Mutations in a nanobody designed against Deinococcus L-rhamnose mutarotase

The target was L-rhamnose mutarotase from Deinococcus, with the sequence: MQRIASVIRLRPEHRDEYLRLHANPWPEVMATLRRVGVSNYSIFLHGDTLFSYLEFHGNSWEEAQAEIARDPKTREWWTHTDPCQEPVPGARPGEWWSTMTPVFLLE

The starting nanobody binder, numbered sequentially along its chain, was: QVQLVESGGGLVRTGGSLRLSCAASGSISSSDIFKWYRQAPGLQREWIATIHPGGSTFYASSVEGRFTGSRENEETVYLYLNNLEPEDTAVYYCEVFILDTRRPYWGQGTQVTVSS

Backbone model:
Amino acid sequence: MQRIASVIRLRPEHRDEYLRLHANPWPEVMATLRRVGVSNYSIFLHGDTLFSYLEFHGNSWEEAQAEIARDPKTREWWTHTDPCQEPVPGARPGEWWSTMTPVFLLE
Amino acid sequence: QVQLVESGGGLVRTGGSLRLSCAASGSISSSDIFKWYRQAPGLQREWIATIHPGGSTFYASSVEGRFTGSRENEETVYLYLNNLEPEDTAVYYCEVFILDTRRPYWGQGTQVTVSS
């Protein structure tokens, strides 16, 4: 099992839309995440920074992400959510969500 | 690269109507998302309309029922402004968000001025 934490910036003009979307998530999008082995997926907001955490129980996170990206309902969901977001300052070229380095674990 | 040009702004009386156009050039597809915004002097830019792939449209409550967005083709969208009020005076901006690259592109805006 892998613990994956990431950050992205929320565009301030889209804060209400982003919060509304996540108060009413689409069941098919959640089903895809469960099918590929994602659990305990949480998104937190502080200021204009979104923090996400998930646990992945599959064999390859890269392959799981590719399967998620092929889901038509997930791609439709992203047409609503992606325009509300932008990379954090200091994100690497091509990065959307910036992956965080784990620094401590207590099991 | 994508370039956007807004047009159709101008001076109009209270209760009047205008049609704004946004013409995009460059790498645009039917999957890309167009949005309309406005910015009045001294205020932050306000989202007012979204035109999703497939033609679904969404509006801010401040303009719902008065403004209508539409997509003519992959590269051109319109915003119909009806029952205009002085509070609608602003520069109106078009944005296209390219889904495949997750990159927004903006026009330079078109001025709408509503007189009493």

All structures and binding outcomes reported here were computational predictions, not experimental measurements.

The first design mutated binder histidine 52 to threonine and was predicted to bind far less avidly than the parent sequence, here the starting nanobody. His52, in CDR2, had hydrogen-bonded to and rested against target Thr79 and His80. The variant could not be placed reliably, perhaps because threonine was too short to replace those contacts.

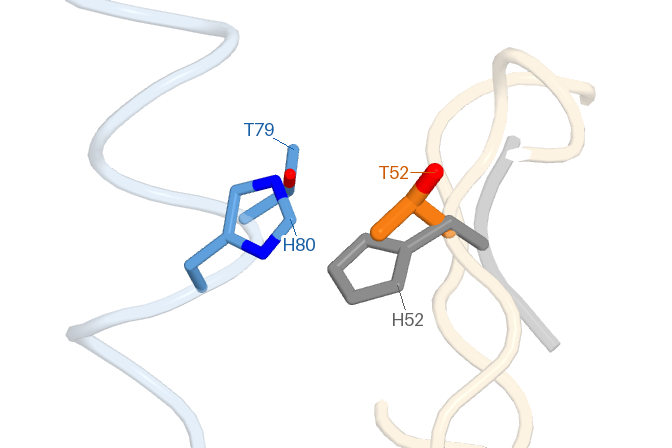
Histidine 52 to threonine beside target Thr79 and His80, with the old side chain gray, the new one orange and target residues blue. Throughout, dashed lines are the polar contacts of just the one model drawn; the text counts only contacts that most of the models share.

A design mutating binder glutamate 95 to glutamine and phenylalanine 97 to tyrosine engaged the target much less strongly in the model. In CDR3, Glu95 had formed a salt bridge with target Arg11, while Phe97 had lain against target Asp82, Pro83 and Trp96. No dependable binding arrangement emerged. Either the lost charge or the added hydroxyl could have been responsible.

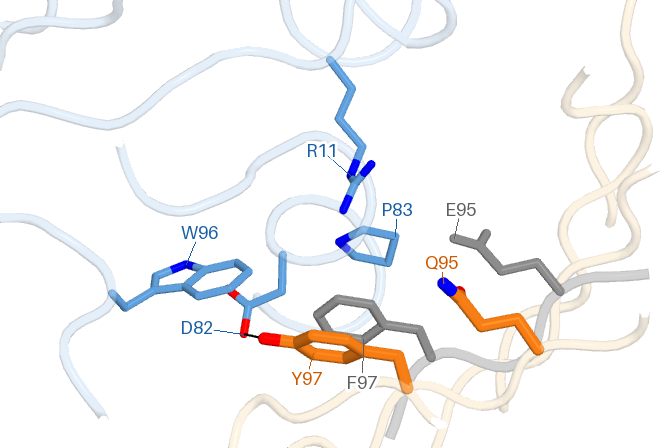
Glutamate 95 to glutamine and phenylalanine 97 to tyrosine, with target Arg11, Asp82, Pro83 and Trp96.

Mutating binder phenylalanine 58 to arginine brought a large gain in predicted affinity. This CDR2 position exchanged contact with target His80 for contact with target Glu17 and Arg20. A long, positive side chain plausibly suited the acidic Glu17, despite the like charge of Arg20. Binder Lys35 also gained hydrogen bonds to target His14 and the Pro83 backbone, while binder His52 lost target Thr79. This design became the parent sequence.

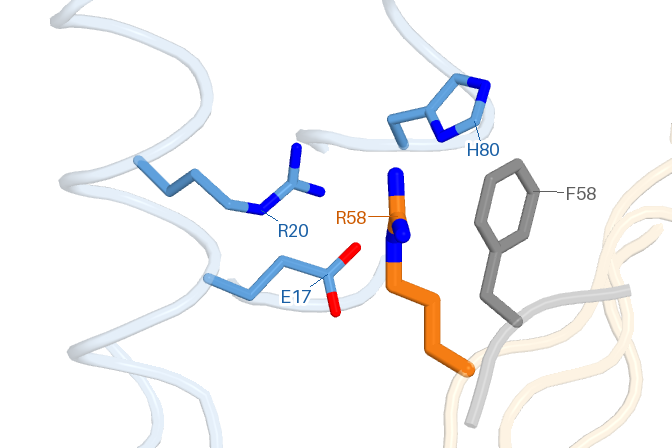
Phenylalanine 58 to arginine, with target Glu17, Arg20 and His80.

Computed binding after mutation of binder arginine 102 to tyrosine was far worse than that of the parent sequence. Arg102, in CDR3, had paired with target Asp82 and leaned on target Trp96, and without it the binder's position was uncertain. Arginine's flat, charged tip can serve both a carboxylate and an aromatic ring, whereas tyrosine cannot form the salt bridge.

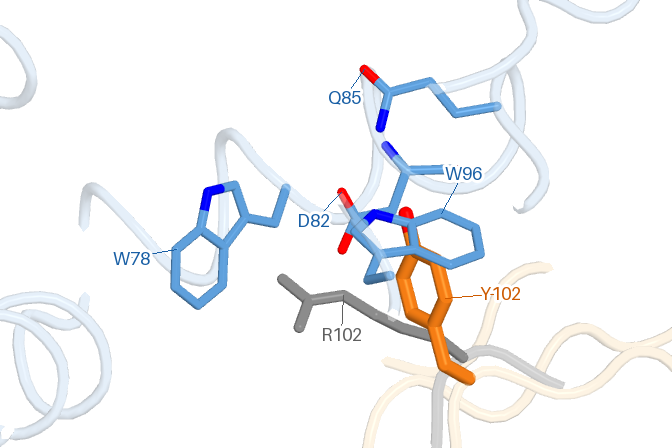
Arginine 102 to tyrosine, laid onto the earlier design's pose, with target Trp78, Asp82, Gln85 and Trp96.

Mutating binder isoleucine 33 to valine and histidine 52 to tyrosine rendered the nanobody stickier toward the target in the prediction. Val33, in CDR1, kept isoleucine's contacts with target Thr79 and Pro83. Tyr52 retained target His80, recovered Thr79 and hydrogen-bonded to Glu17, although binder Lys35 lost its recently gained hydrogen bonds. Tyrosine's longer reach offered a reasonable explanation, but neither mutation was tested alone. Both were carried forward.

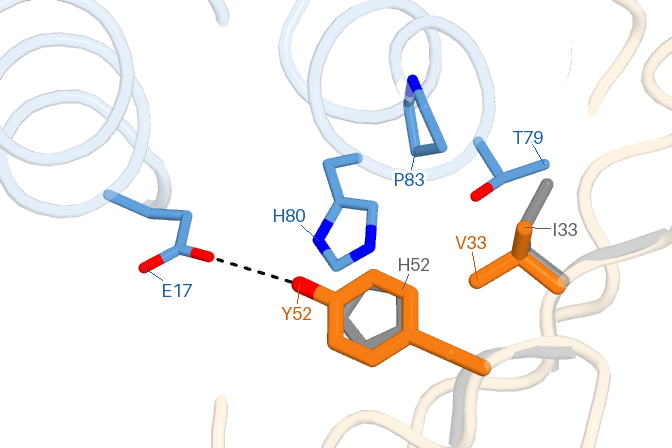
Isoleucine 33 to valine and histidine 52 to tyrosine, with target Glu17, Thr79, His80 and Pro83.

Bearing the mutations lysine 35 to valine, arginine 58 to alanine and phenylalanine 97 to leucine, the binder was expected to bind less strongly. Val35, in CDR1, left target His14 and only grazed Pro83. Ala58 lost target Arg20 and the salt bridge that arginine now made with Glu17, and Leu97 kept only Pro83 of its target partners. All three side chains were smaller, and new contacts elsewhere with target Glu13 and Arg75 apparently did not compensate.

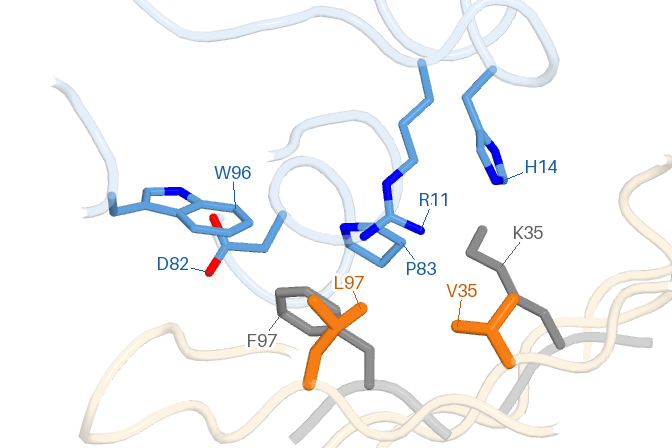
Lysine 35 to valine and phenylalanine 97 to leucine, with target Arg11, His14, Asp82, Pro83 and Trp96.

The design mutating binder leucine 99 to tyrosine and arginine 102 to lysine was judged likely to bind far less avidly than the parent sequence. Yet Tyr99, in CDR3, still touched target Trp78 and Thr79, and Lys102 preserved both the salt bridge to target Asp82 and the contact with Trp96. Binder Asp100 lost a salt bridge to target Arg75, but the contacts did not explain so large a decline.

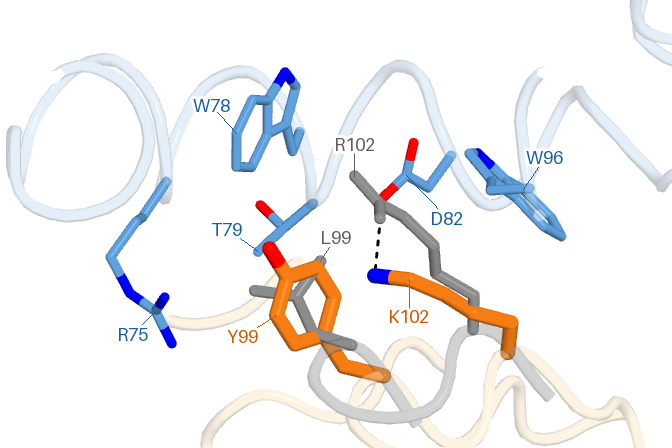
Leucine 99 to tyrosine and arginine 102 to lysine, with target Arg75, Trp78, Thr79, Asp82 and Trp96.

With arginine 58 mutated to alanine and aspartate 100 to arginine, the modelled binder engaged the target less strongly. Neither new residue made lasting contact, so the salt bridges from binder Arg58 to target Glu17 and from binder Asp100 to target Arg75 both disappeared. The result was consistent with a useful role for Arg58, without isolating it.

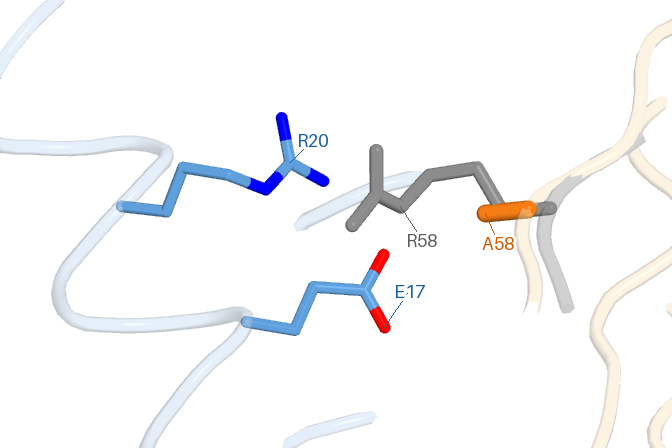
Arginine 58 to alanine, with target Glu17 and Arg20.

Predicted affinity was lost on mutating binder serine 31 to threonine and tyrosine 52 to asparagine. Thr31, in CDR1, merely brushed target Thr79, as serine had. Asn52 kept target His80 but gave up Thr79 and the hydrogen bond to Glu17, suggesting that a short polar side chain could not span this surface.

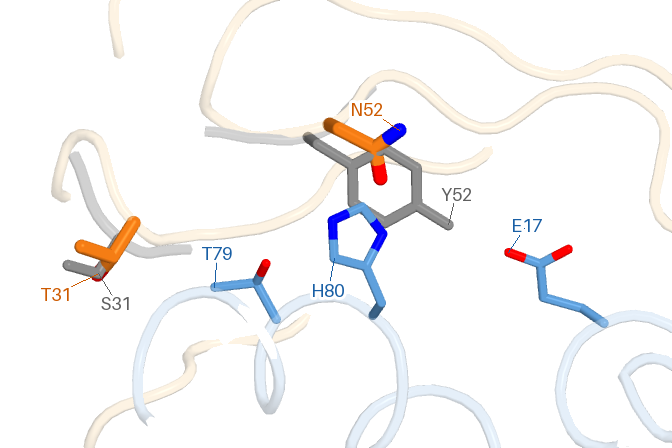
Serine 31 to threonine and tyrosine 52 to asparagine, with target Glu17, Thr79 and His80.

After mutation of binder serine 31 to arginine, leucine 99 to methionine and threonine 101 to glutamate, computed binding was better than that of the parent sequence. Arg31 hydrogen-bonded to the backbone of target Arg75, despite their like charges. The flexible Met99 kept target Trp78 and Thr79 and added Asp82, while Glu101, like threonine before it, made no persistent contact. Binder Asp100 lost its salt bridge to target Arg75, which was therefore apparently dispensable. The gain could not be assigned to one mutation, and all three entered the parent sequence.

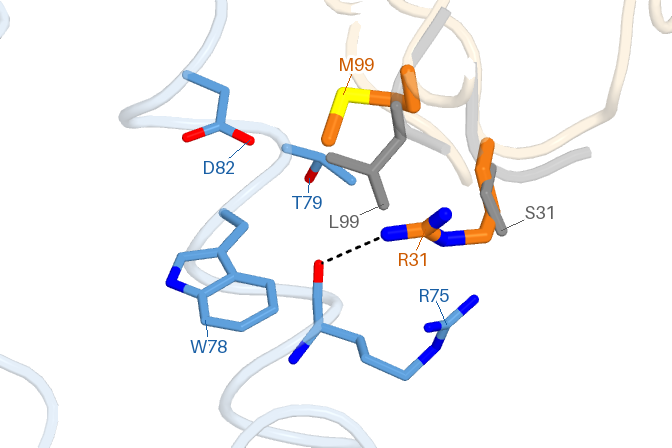
Serine 31 to arginine and leucine 99 to methionine, with target Arg75, Trp78, Thr79 and Asp82.

Mutating binder arginine 31 to isoleucine and tyrosine 52 to arginine left the nanobody less sticky in the model. Ile31 could not donate a side-chain hydrogen bond to the target Arg75 backbone and only skimmed Thr79. Arg52 hydrogen-bonded to target Thr79 and His80 but not to Glu17, and binder Pro53 lost contact with Thr79. The new bonds seemingly did not offset these losses.

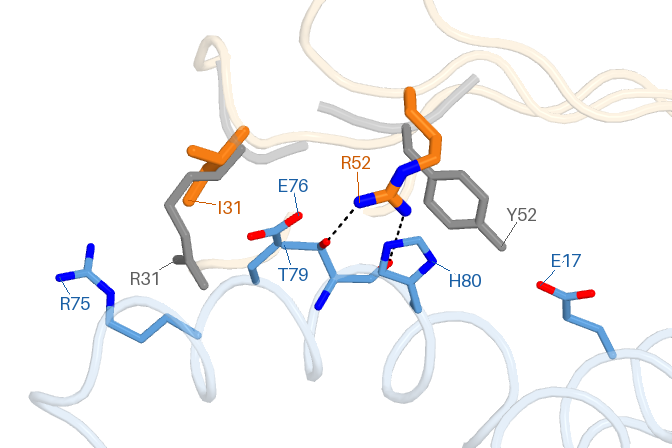
Arginine 31 to isoleucine and tyrosine 52 to arginine, with target Glu17, Arg75, Glu76, Thr79 and His80.

Carrying arginine 31 to tryptophan, tyrosine 52 to methionine and proline 53 to serine, the binder was predicted to bind less strongly. Trp31 settled against target Glu76 and Thr79, Met52 still covered Thr79 and His80, and Ser53, in CDR2, retained little of proline's contact with Thr79. The hydrogen bonds to target Arg75 and Glu17 were gone, and nonpolar bulk appeared to be a poor substitute.

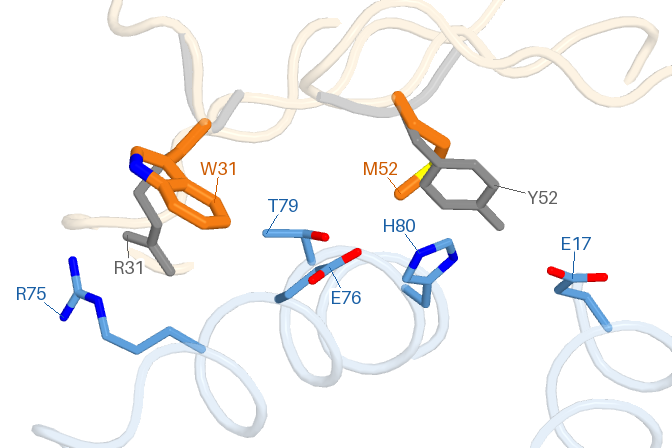
Arginine 31 to tryptophan and tyrosine 52 to methionine, with target Glu17, Arg75, Glu76, Thr79 and His80.

The design mutating only binder phenylalanine 97 to leucine was expected to bind less avidly than the parent sequence. Leu97 maintained contact with target Asp82 and Pro83 but no longer reached Trp96, and binder Tyr52 lost its hydrogen bond to target Glu17. This single mutation suggested that the patch needed the breadth of a phenyl ring as well as hydrophobicity.

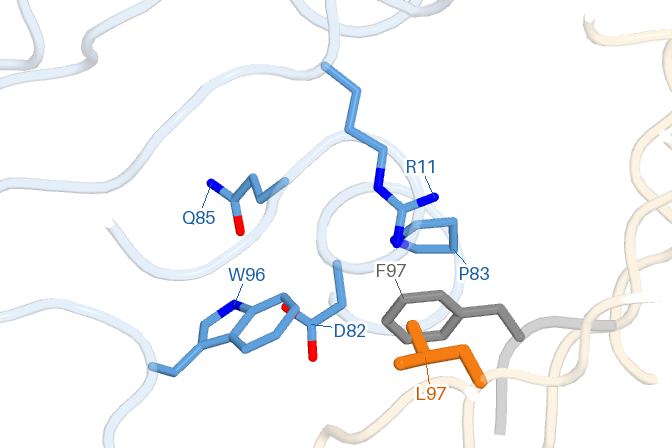
Phenylalanine 97 to leucine, with target Arg11, Asp82, Pro83, Gln85 and Trp96.

A design mutating binder lysine 35 to leucine, proline 53 to glycine and proline 104 to glutamine engaged the target about as strongly as the parent sequence in the prediction. Leu35 moved from target His14 to Pro83, and Gly53 lost target Thr79. In CDR3, where proline had scarcely reached target Arg11, Gln104 lay against it and hydrogen-bonded to target Glu86. Binder Arg45 also gained a salt bridge to target Glu13. Gains and losses may have cancelled, and the parent sequence was retained.

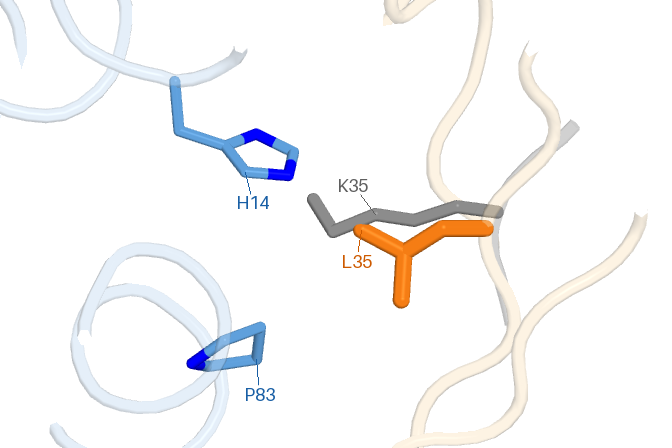
Lysine 35 to leucine, with target His14 and Pro83.

As a result of mutating binder tyrosine 52 to valine, arginine 102 to tyrosine and proline 104 to tyrosine, computed affinity fell sharply. The model found no trustworthy placement for the binder. The mutations removed the side chains that had bonded to target Glu17 and Asp82, whereas Pro104 had contributed little contact. Tyr102 alone had already been very costly and may have sufficed here.

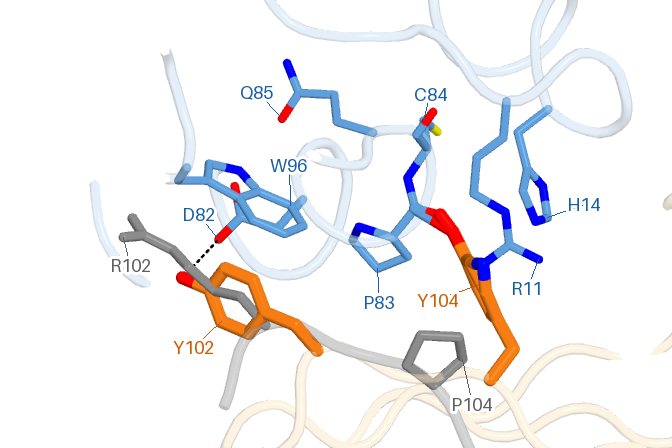
Arginine 102 to tyrosine and proline 104 to tyrosine, with target Arg11, His14, Asp82, Pro83, Gln85 and Trp96.

Predicted binding after mutation of binder lysine 35 to leucine alone was far worse than that of the parent sequence. The nanobody adopted a different pose, with Leu35 against target Arg70, away from lysine's partner His14. Lys35 may have helped to fix the binder's orientation. Because the same mutation had been tolerated alongside Gly53 and Gln104, its cost evidently depended on the surrounding sequence.

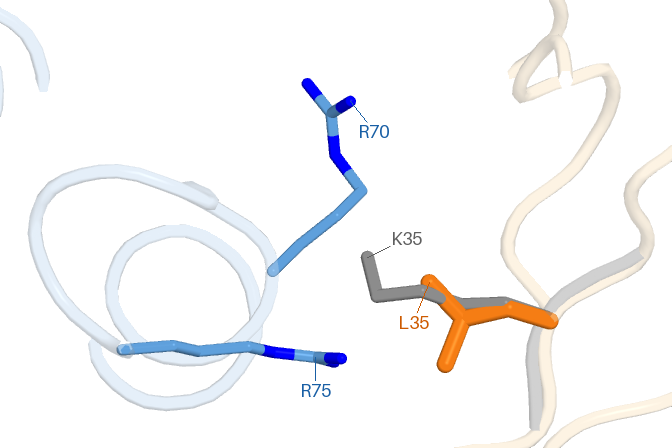
Lysine 35 to leucine, with the old binder laid onto the new pose beside target Arg70 and Arg75.

Mutating binder arginine 31 to alanine, tyrosine 52 to phenylalanine and arginine 58 to phenylalanine made the modelled nanobody less sticky toward the target. Ala31 lost the bond to the target Arg75 backbone, Phe52 kept only target His80, and Phe58 kept only target Arg20. Both polar links to target Glu17 were thus removed, suggesting that rings without a hydroxyl or charge served this region less well.

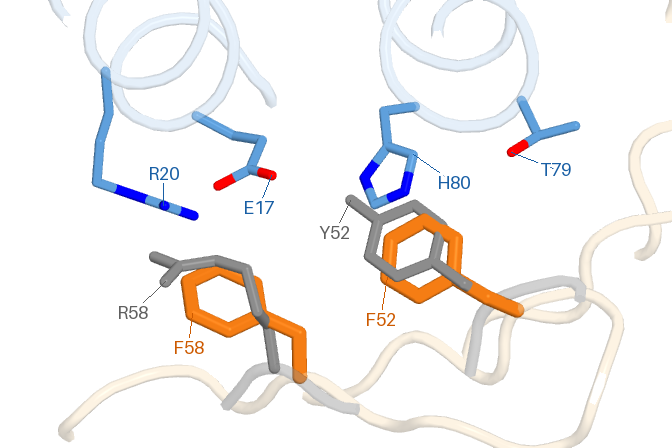
Tyrosine 52 to phenylalanine and arginine 58 to phenylalanine, with target Glu17, Arg20, Thr79 and His80.

Bearing arginine 31 to serine and tyrosine 52 to glycine, the binder was computed to bind less strongly than the parent sequence. Ser31 hardly touched target Thr79 and missed the Arg75 backbone, while Gly52, lacking a side chain, held none of tyrosine's contacts with target Glu17, Thr79 and His80. Lost reach at either position could have accounted for the decline.

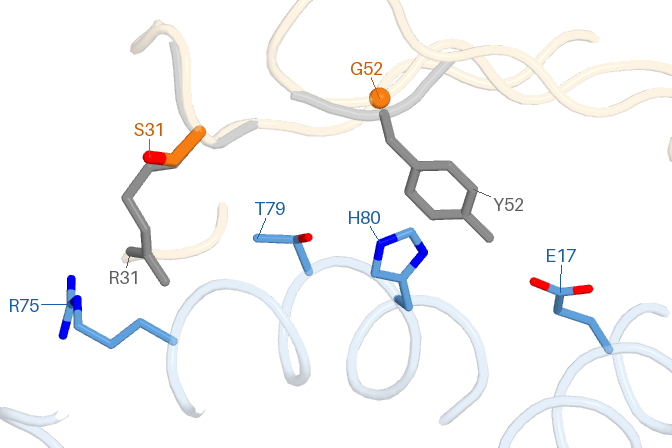
Arginine 31 to serine and tyrosine 52 to glycine, with target Glu17, Arg75, Thr79 and His80.

The best design overall carried binder Arg31, Val33, Tyr52, Arg58, Met99 and Glu101. It was predicted to bind far better than the starting nanobody, with a confidently modelled interface.

Its sequence was: QVQLVESGGGLVRTGGSLRLSCAASGSISSRDVFKWYRQAPGLQREWIATIYPGGSTRYASSVEGRFTGSRENEETVYLYLNNLEPEDTAVYYCEVFIMDERRPYWGQGTQVTVSS

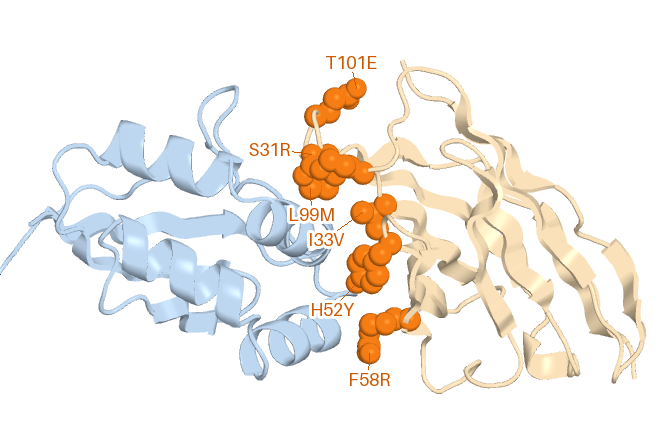
The final complex, with the target pale blue, the binder pale orange and the side chains that differ from the start as orange spheres.

The predictions favored a binder that covered the target's helical stretch from Arg75 to Pro83 and paired with the charges around it. Single mutations gave the clearest support to binder Arg58 near target Glu17, Phe97 against target Pro83 and Trp96, Arg102 at target Asp82 and Trp96, and Lys35 beside target His14. Combined mutations pointed to a hydroxyl-bearing ring at binder position 52, spanning target Thr79, His80 and Glu17, a long hydrogen-bond donor at 31 for the target Arg75 backbone, and a flexible nonpolar side chain at 99 over target Trp78. Binder Glu95 paired with target Arg11, and the unvaried framework residues Tyr37 and Trp47 lay against target His14.

The predictions disfavored small side chains at binder positions 52 and 58, loss of the polar links to target Glu17, leucine at 97, tyrosine at 102, and leucine at 35 on its own. Even conservative changes, namely Gln95 with Tyr97 and Lys102 paired with Tyr99, carried large predicted costs.